# A nanobody against an acidic face of a DUF4362 protein

A surface crowded with carboxylates is an awkward thing to bind. Aspartate and glutamate are well solvated, so a binder that covers them must replace the lost water with hydrogen bonds or salt bridges. The site on this target, a DUF4362 domain-containing protein from Bacillaceae, poses that problem across a helix, strands and loops.

Target sequence, possibly a single domain of the protein: MIKIKKTSKLLGTVDMHGDIENIDRFKKFINNFDKGQKDSIRVIRYTTEGDPVLRDLEYDGEAIISTFDTRRDKYGKGSINTATCESIEEVETAERTDYLLDDCENIADHTILVIWK

Starting nanobody: QVQLQESGGGLVQAGGSLRLSCAASERLSNRYKMGWFRQGPGKEREFAAAISRLGDYTYYADSVKGRFTISRDNDKNTVYLQMNSLKPDDTAVYYCAAGRWISSGGTLILLPGGYWGQGTQVTVSS

Predicted complex (target, then binder):
């Protein structure tokens, strides 16, 4: 059996310490999740040292599979964490909106993206 | 439009049991974590129990843990609250809720824009 990752469909969203490129792709992913429609996306965030950390999200119509890959983070040892989550929560304050994975098995980091106002 | 409707409330003796049901629209049941809040006489509404969208994770307030069991049947878009070993302090209006939830201060709260049922009265006499 071959597990095929949908990387050819990913239009990455890139968070450069709060300066977000291609946010419309992320909002499309959220909308597809809300509608029960399959989708996948890569979200790239940068550490303070400038190393990328990658999160691949695959929504299969029922659950969200998150693969969090820190192997390019030269500060730490790097790892891959794969988690299965039931939902994404949007938490809004006066300063920012956090998108968080929720109801998860085996998760190391719940934060998908932070959008500053 | 009514999107959440509770049933099963009533009067029961202390130590007894009740089962509440919350019928939800398919859209809400398929999209959201669901649960129950309660409001006793002269008290603020407080979290009681919640269950994740697919049903694999349950959450309970300390005051009901071990006595209440939440479950859901997604084929019927219905959430249940089995309440055992009831105490007079459990007397409250019980509200079904669906939406986006967050942990805050050791409890779960429902974020703005959530959906609420009309409530069902549970009265526990001593």
């Amino acid at each position: 059996m071959i597990k095929i990752k949908k990387t050819s469909k990913l239009l990455g969203t890139v968070d450069m310490h709060g300066d977000i490129e291609n946010i419309d792709r992320f909002k499309k992913f959220i909308n597809n999740f809300d509608k029960g429609q399959k989708d996948s996306i890569r979200v790239i965030r940068y550490t303070t040292e400038g190393d990328p950390v990658l999160r691949d999200l695959e929504y299969d119509g029922e659950a969200i599979i998150s693969t969090f890959d820190t192997r390019r983070d030269k500060y730490g040892k790097g790892s891959i964490n794969t988690a299965t989550c039931e939902s994404i929560e949007e938490v809004e304050t006066a300063e920012r909106t956090d998108y968080l994975l929720d109801d998860c098995e085996n998760i190391a980091d719940h934060t998908i993206l932070v959008i500053w106002k | 439009q009514v999107q959440l409707q509770e049933s099963g409330g009533g009067l029961v003796q202390a130590g007894g049991s009740l089962r509440l049901s919350c019928a939800a629209s398919e859209r809400l049941s398929n999209r959201y974590k669901m649960g129950w809040f309660r409001q006793g006489p002269g008290k603020e509404r407080e979290f009681a129990a919640a269950i994740s969208r697919l049903g694999d994770y349950t959450y309970y307030a300390d005051s009901v843990k071990g006595r209440f069991t939440i479950s859901r049947d997604n084929d019927k878009n219905t959430v249940y609250l089995q309440m055992n070993s009831l105490k007079p302090d459990d007397t409250a209006v019980y509200y079904c809720a669906a939406g986006r939830w967050i942990s805050s201060g050791g409890t779960l709260i429902l974020l703005p824009g959530g959906y609420w049922g009309q409530g069902t009265q549970v009265t526990v006499s001593s």

None of these binders has been made or assayed, and all structures and binding effects are computed. Numbering is sequential along each chain, without an antibody scheme. Swapped residues always belong to the binder, and the partners they touch belong to the target. Each design is compared with the parent sequence, the best one so far.

## CDR2 and the target's Glu86

The first design changes serine 52 to phenylalanine, glycine 55 to leucine and isoleucine 102 to glutamine. Ser52 hydrogen-bonds to the target's Glu86 and rests on Asp103, Gly55 grazes Glu86, and Ile102 lies against Val91. Predicted affinity is much lower, and no reliable pose emerges. The larger side chains may crowd Glu86, though the swaps cannot be judged separately.

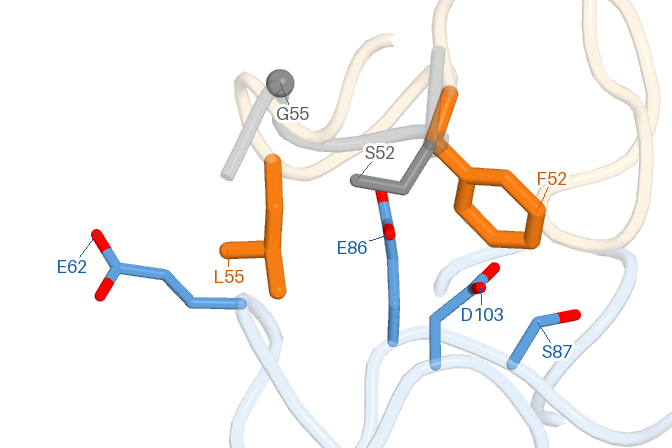
Serine 52 to phenylalanine and glycine 55 to leucine near Glu86 and Asp103, with old side chains gray, new ones orange and target residues blue. Throughout, dashed lines are the polar contacts of just the one model drawn; only those that persist from model to model count as bonds in the text.

Next come arginine 53 to threonine, leucine 54 to proline and tyrosine 59 to arginine. Arg53 hydrogen-bonds to the target's backbone at Glu62 and Glu86, Leu54 leans on both, and Tyr59 bonds to Asp103. This design badly underperforms in silico, without a dependable placement. The main chain at positions 53 and 54 also bonds to Glu86, and proline, lacking an amide hydrogen, could disrupt that arrangement.

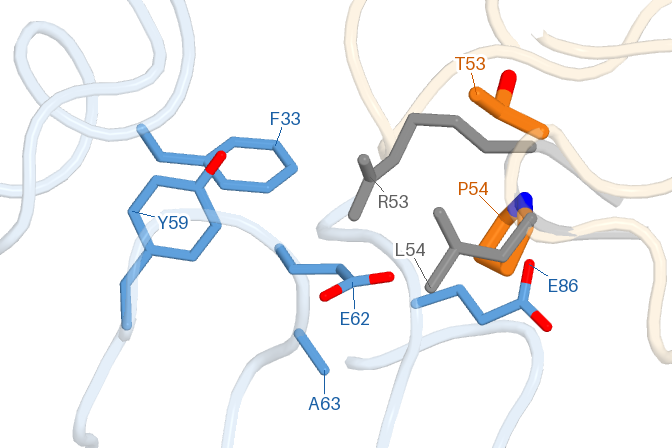
Arginine 53 to threonine and leucine 54 to proline, overlaid on the parent pose near the target's Glu62 and Glu86.

Another design combines serine 29 to asparagine, tyrosine 57 to phenylalanine and serine 103 to lysine. Neither serine has a steady partner, while Tyr57 lies across the target's Glu86, Asp103, Cys104 and Glu105, bonding to the backbone of the last two. Predicted affinity is higher. Phe57 keeps the packing without the hydrogen bonds, and Asn29 and Lys103 make no lasting contact, so the contacts leave the gain unexplained. All three swaps enter the parent sequence.

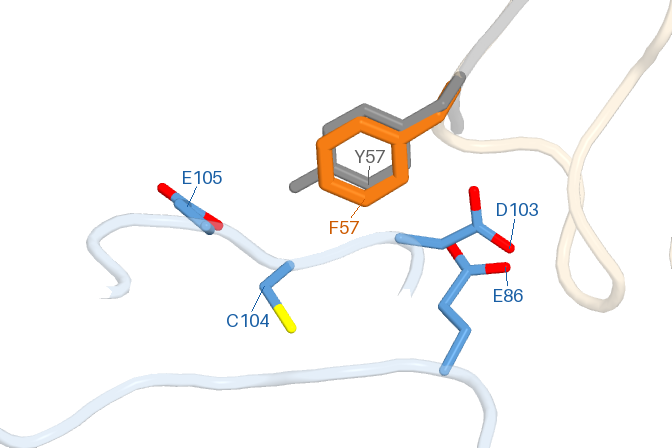
Tyrosine 57 to phenylalanine beside the target's Glu86, Asp103, Cys104 and Glu105.

## Between the strand and the Asp103 loop

Phenylalanine 57 to arginine, on its own, replaces the ring covering the target's Glu86 and Asp103 to Glu105. The design is predicted to bind far more weakly and has no trustworthy pose. Even among acids, positive charge seems a poor substitute for a flat aromatic surface.

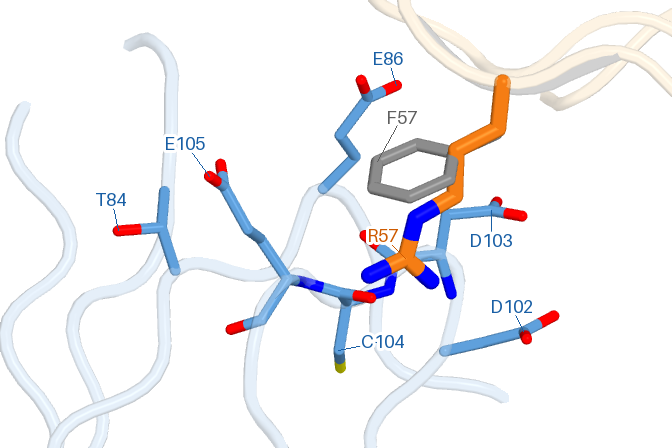
Phenylalanine 57 to arginine, overlaid on the parent pose near the target's Glu86 and Asp103.

Tyrosine 59 to valine removes the binder's hydroxyl that bonds to the target's Asp103. Predicted affinity drops sharply, and the complex is no longer modelled with confidence. Short, nonpolar valine probably cannot reach or satisfy that carboxylate.

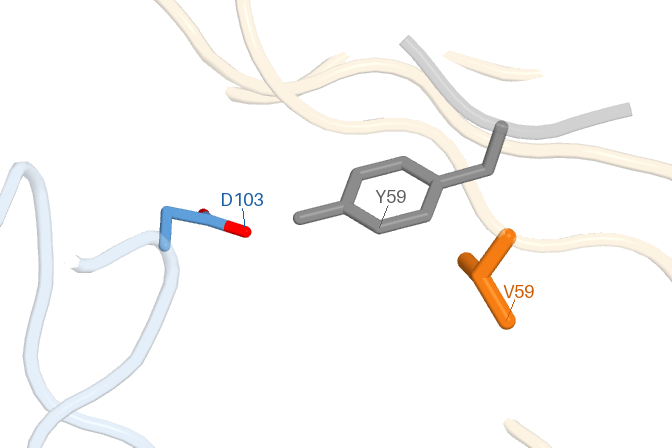
Binder tyrosine 59 to valine beside the target's Asp103.

Arginine 53 to lysine, leucine 54 to phenylalanine and glycine 55 to asparagine together alter the turn that meets the target's Glu62 and Glu86. In silico, the result underperforms by a wide margin, with no settled pose. Lysine preserves the charge, so altered shape is a plausible cause.

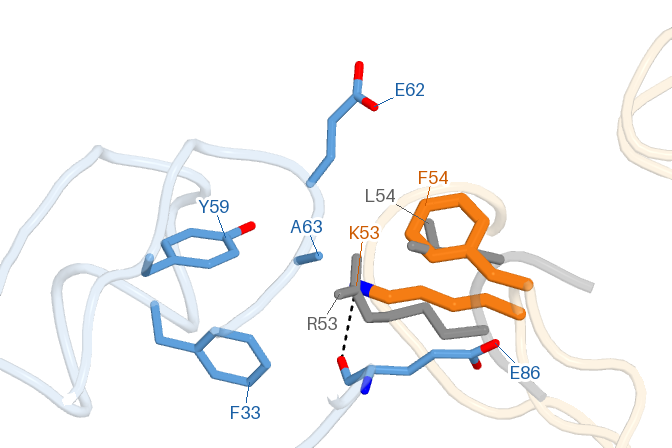
Arginine 53 to lysine and leucine 54 to phenylalanine near the target's Glu62 and Glu86.

Phenylalanine 57 to threonine puts a small polar group where the ring spans the target's Glu86 and the Asp103 loop. Predicted affinity is far lower, and the placement is uncertain. Together with the arginine result, this suggests that the ring itself matters.

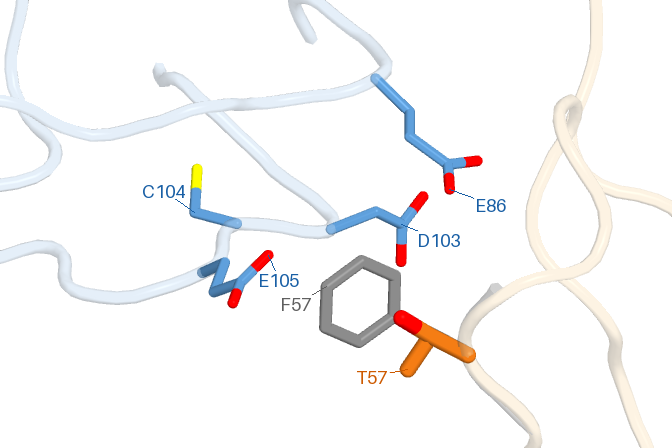
Phenylalanine 57 to threonine, overlaid on the parent pose near the target's Glu86 and Cys104.

The following design carries serine 52 to threonine, leucine 54 to tyrosine and leucine 111 to glutamate. Ser52 and Leu54 both engage the target's Glu86, whereas Leu111 only brushes Glu90 and Val91. Much weaker binding is predicted, and no convincing complex forms. Added bulk in CDR2 or a new acid near Glu90 could be responsible.

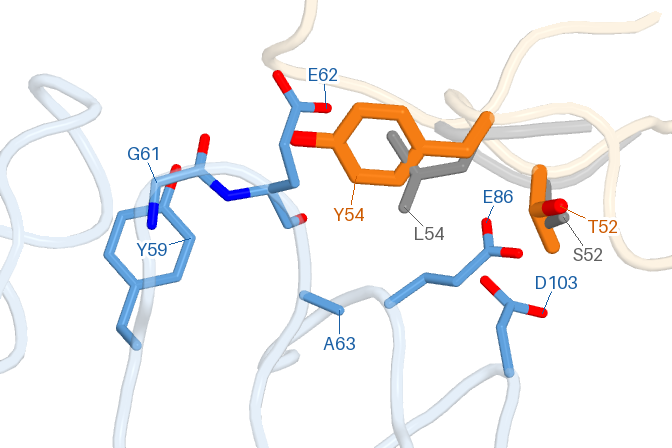
Leucine 54 to tyrosine and serine 52 to threonine, overlaid on the parent pose near the target's Glu62, Glu86 and Asp103.

## The edge of the strand

Arginine 53 to tryptophan, tyrosine 59 to isoleucine and arginine 100 to tyrosine replace the binder's links to the Glu62 and Glu86 backbone, to Asp103, and to Glu89 and Glu90, respectively. The design underperforms heavily in silico and finds no credible pose. Losing the Asp103 hydrogen bond might suffice, as valine suggests, but the salt-bridge partner of Glu90 goes too.

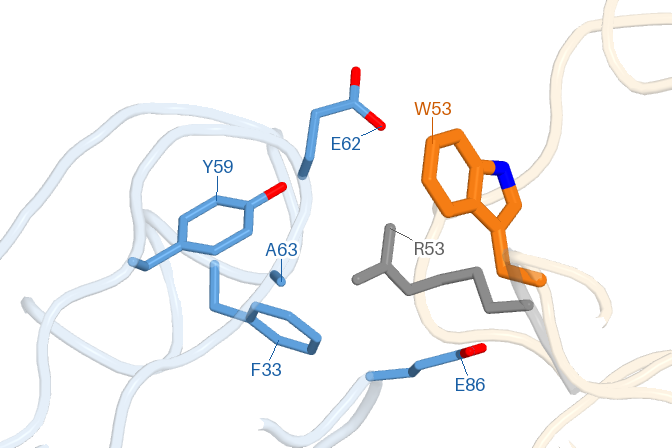
Arginine 53 to tryptophan, overlaid on the parent pose near the target's Phe33, Glu62 and Glu86.

Arginine 53 to glutamine, alone, changes the side chain that reaches the target's backbone at Glu62 and Glu86. The design is predicted to bind more tightly. Gln53 retains only its main-chain bond to Glu86, but the pose shifts: the binder's Asn29 now touches Asp34, and Asn30 nestles against Phe33 and bonds to its backbone. This closer approach to the helix probably outweighs the loss. The parent sequence takes on Gln53.

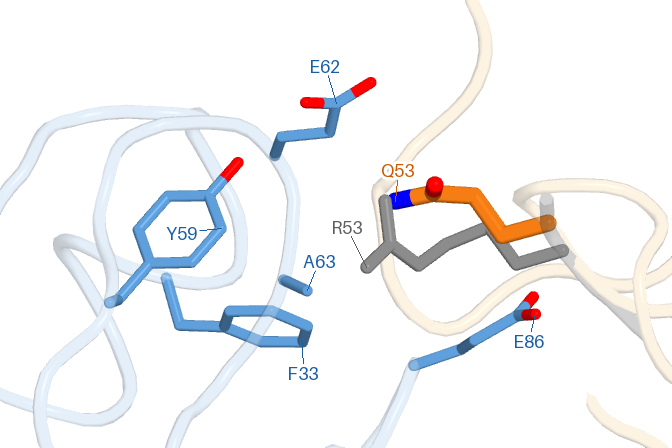
Arginine 53 to glutamine near the target's Phe33, Glu62 and Glu86.

Serine 52 to glycine, phenylalanine 57 to tyrosine and arginine 100 to isoleucine follow. Ser52 bonds to the target's Glu86, Phe57 covers Glu86, Asp103 and Cys104, and Arg100 now just skims Glu90. Predicted affinity falls a long way. Tyr57 regains its bonds to the Cys104 and Glu105 backbone, but Gly52 hardly touches the target and Ile100 has no steady partner. The binder's main chain at 53 and 56 releases Glu86, although Gln53 finds that residue's backbone. A loosened hold on this carboxylate is a likely cause.

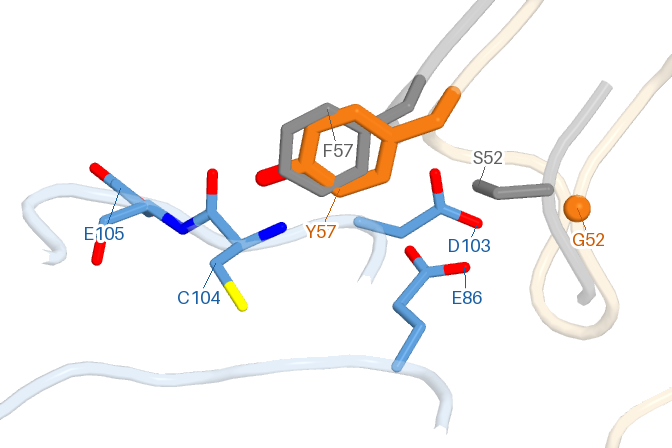
Phenylalanine 57 to tyrosine and serine 52 to glycine near the target's Glu86, Asp103 and Cys104.

## CDR1 and the Phe33 helix

The next swaps are asparagine 30 to glycine, aspartate 56 to phenylalanine and tyrosine 59 to leucine. Asn30 engages the target's Phe33, Asp34 and Tyr59; Asp56 bonds through its main chain to the like-charged Glu86; and the binder's Tyr59 holds Asp103. The design is predicted to bind much more weakly. Gly30 leaves the helix, Leu59 has no steady contact, and the binder's Arg31 stops packing against Asp34. Phe56 gains packing on Thr84, Glu86, Cys104 and Glu105, apparently too little to compensate.

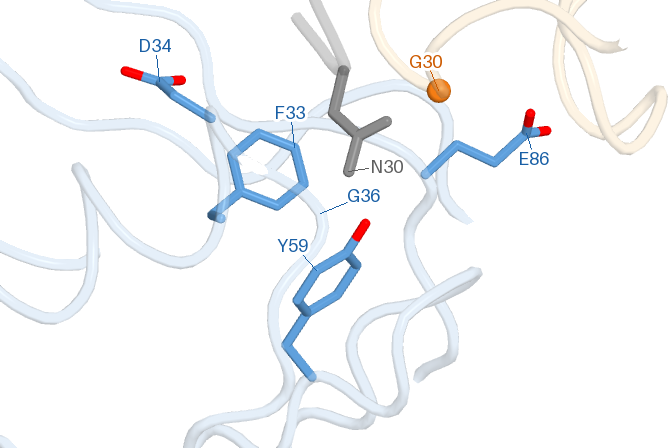
Asparagine 30 to glycine near the target's Phe33, Asp34 and Tyr59.

Arginine 31 to methionine, glutamine 53 to arginine and aspartate 56 to serine are made together. Arg31 touches the target's Phe33, Asp34 and Ile88 and forms salt bridges with Asp34 and Glu90, while Gln53 and Asp56 offer main-chain bonds to Glu86. This design strongly outperforms the parent sequence in silico, and replaces it.

Met31 lies against Phe33 and Asp34, with a main-chain bond to Asp34, which the binder's Asn29 now also hydrogen-bonds. Arg53 recovers its earlier bonds and rests on Phe33. Ser56 trades charge repulsion for a side-chain hydrogen bond to Glu86. Each could contribute, and arginine's return suggests that the preference at 53 depends on its neighbours.

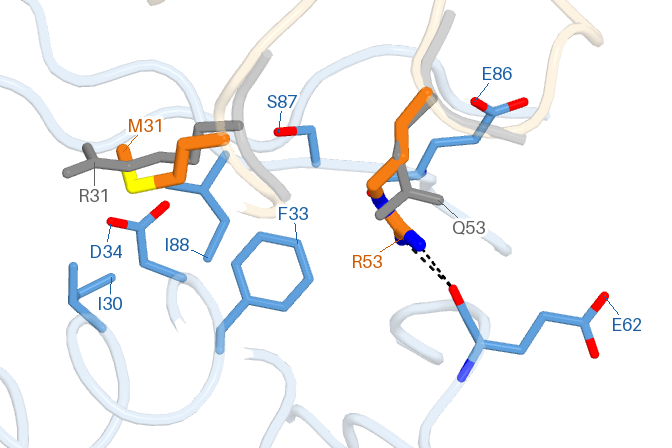
Arginine 31 to methionine and glutamine 53 to arginine near the target's Phe33, Asp34, Glu62 and Glu86.

## The helix and the flanking contacts

Asparagine 29 to glycine, serine 52 to glutamine and isoleucine 102 to tyrosine alter residues that meet the target's Asp34, Glu86 and Asp103, and Glu89, respectively. Predicted affinity is lower. The binder adopts another pose, with Gly29 scarcely reaching Asp34, Gln52 at Ile88 and Glu89, and Tyr102 along Glu92 to Ala94. These new contacts seem not to repay the old ones.

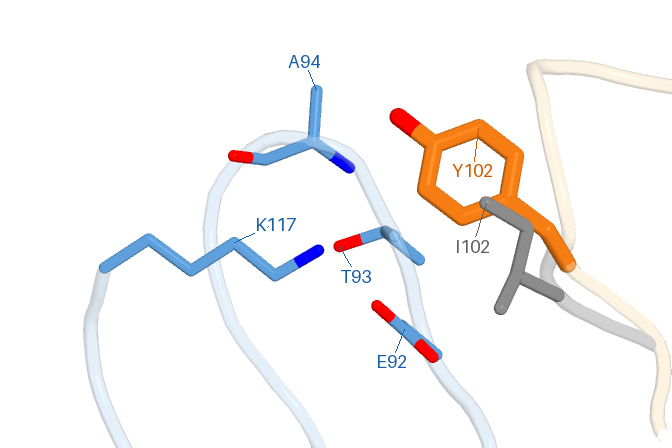
Isoleucine 102 to tyrosine near the target's Glu92, Thr93 and Ala94, with the old binder overlaid on the new pose.

Asparagine 29 to serine and methionine 31 to arginine restore starting residues at the target's Phe33 and Asp34, accompanied by glycine 113 to phenylalanine, which has no steady partner. The outcome is far lower predicted affinity. Ser29 and Phe113 make no lasting contact, Arg31 only grazes Asp34, and the binder's Asn30 loses its hold on the helix. Its Arg100 picks up Asp34 and Ile88, and Ile102 reaches Val91, but the close CDR1 fit appears to be worth more.

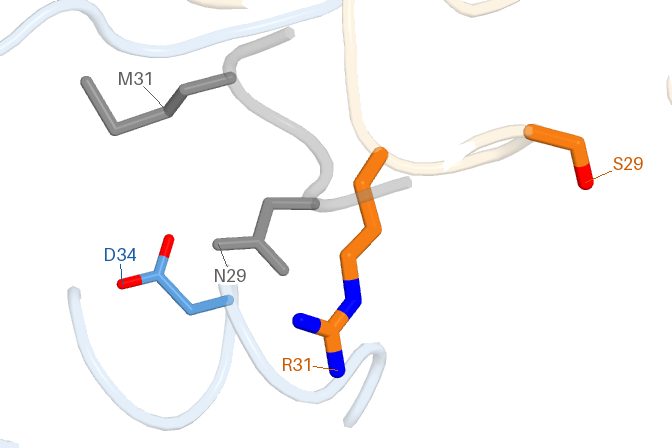
Methionine 31 to arginine and asparagine 29 to serine near the target's Asp34, with the old binder overlaid on the new pose.

Another combination is lysine 33 to asparagine, serine 52 to glutamate and isoleucine 102 to arginine. Lys33 forms salt bridges with the target's Asp102 and Asp103, Ser52 bonds to Glu86, and Ile102 rests on Glu89. The design underperforms severely in silico, with no reliable pose. Removing a positive charge and adding an acid among these carboxylates probably creates repulsion.

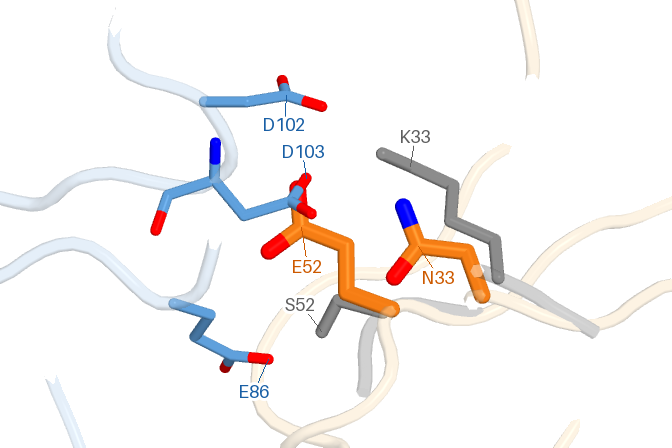
Serine 52 to glutamate and lysine 33 to asparagine, overlaid on the parent pose near the target's Glu86, Asp102 and Asp103.

Asparagine 30 to tyrosine singles out a residue that hydrogen-bonds with the target's Phe33, Asp34, Tyr59 and Ser87. Predicted binding is much weaker. Tyr30 finds no steady partner, the binder's Asn29 loses Asp34 and Met31 loses Phe33, although Arg100 gains a salt bridge to Asp34. As with glycine here, the loop seems to miss asparagine's compact amide.

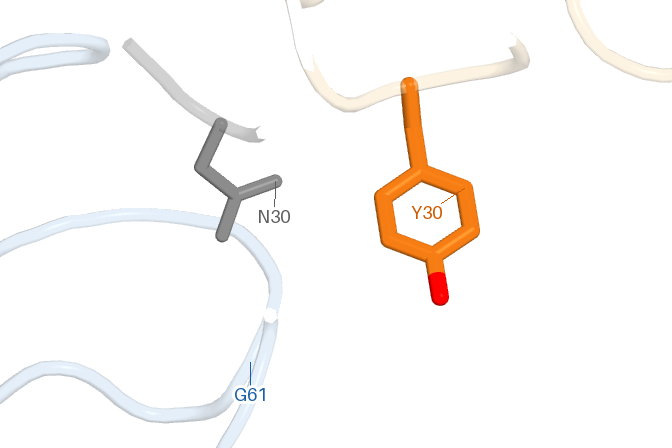
Asparagine 30 to tyrosine near the target's Gly61, with the old binder overlaid on the new pose.

## What this target wants

The best design has far higher predicted affinity than the start and a confidently modelled interface. It carries Asn29, Met31, Ser56, Phe57 and Lys103, with arginine back at 53.

Final sequence: QVQLQESGGGLVQAGGSLRLSCAASERLNNMYKMGWFRQGPGKEREFAAAISRLGSFTYYADSVKGRFTISRDNDKNTVYLQMNSLKPDDTAVYYCAAGRWIKSGGTLILLPGGYWGQGTQVTVSS

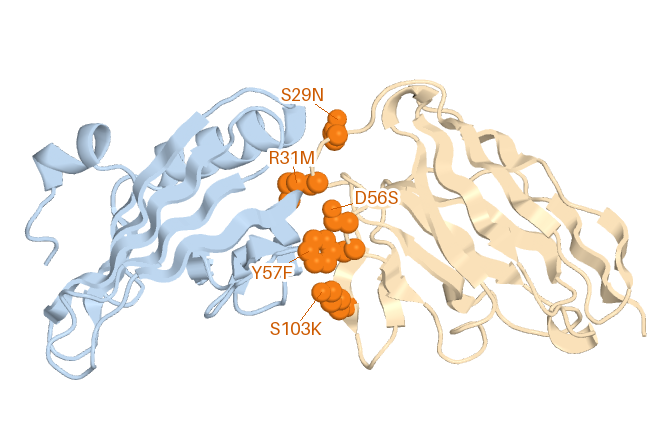
The final complex, with the target pale blue, the binder pale orange and side chains that differ from the start as orange spheres.

The predictions favor a CDR2 that surrounds the target's Glu86 with main-chain hydrogen bonds and small hydroxyls at 52 and 56, supported by Arg53 and Leu54. They favor an aromatic ring at binder position 57 and a tyrosine at 59 reaching Asp103. Against the target's Phe33 and Asp34, the preferred CDR1 is neutral, with Asn29, Asn30 and Met31. Positive charges sit where they have partners: Lys33 with Asp102 and Asp103, Arg100 with Glu90, and Lys103, in the final pose, with Asp102.

The predictions argue against losing the ring at 57, shortening Tyr59 or replacing Asn30 with a bulky ring, each tested alone. On the weaker evidence of combined swaps, they also disfavor extra bulk at 52, 54 and 55, and acids beside the target's Glu86.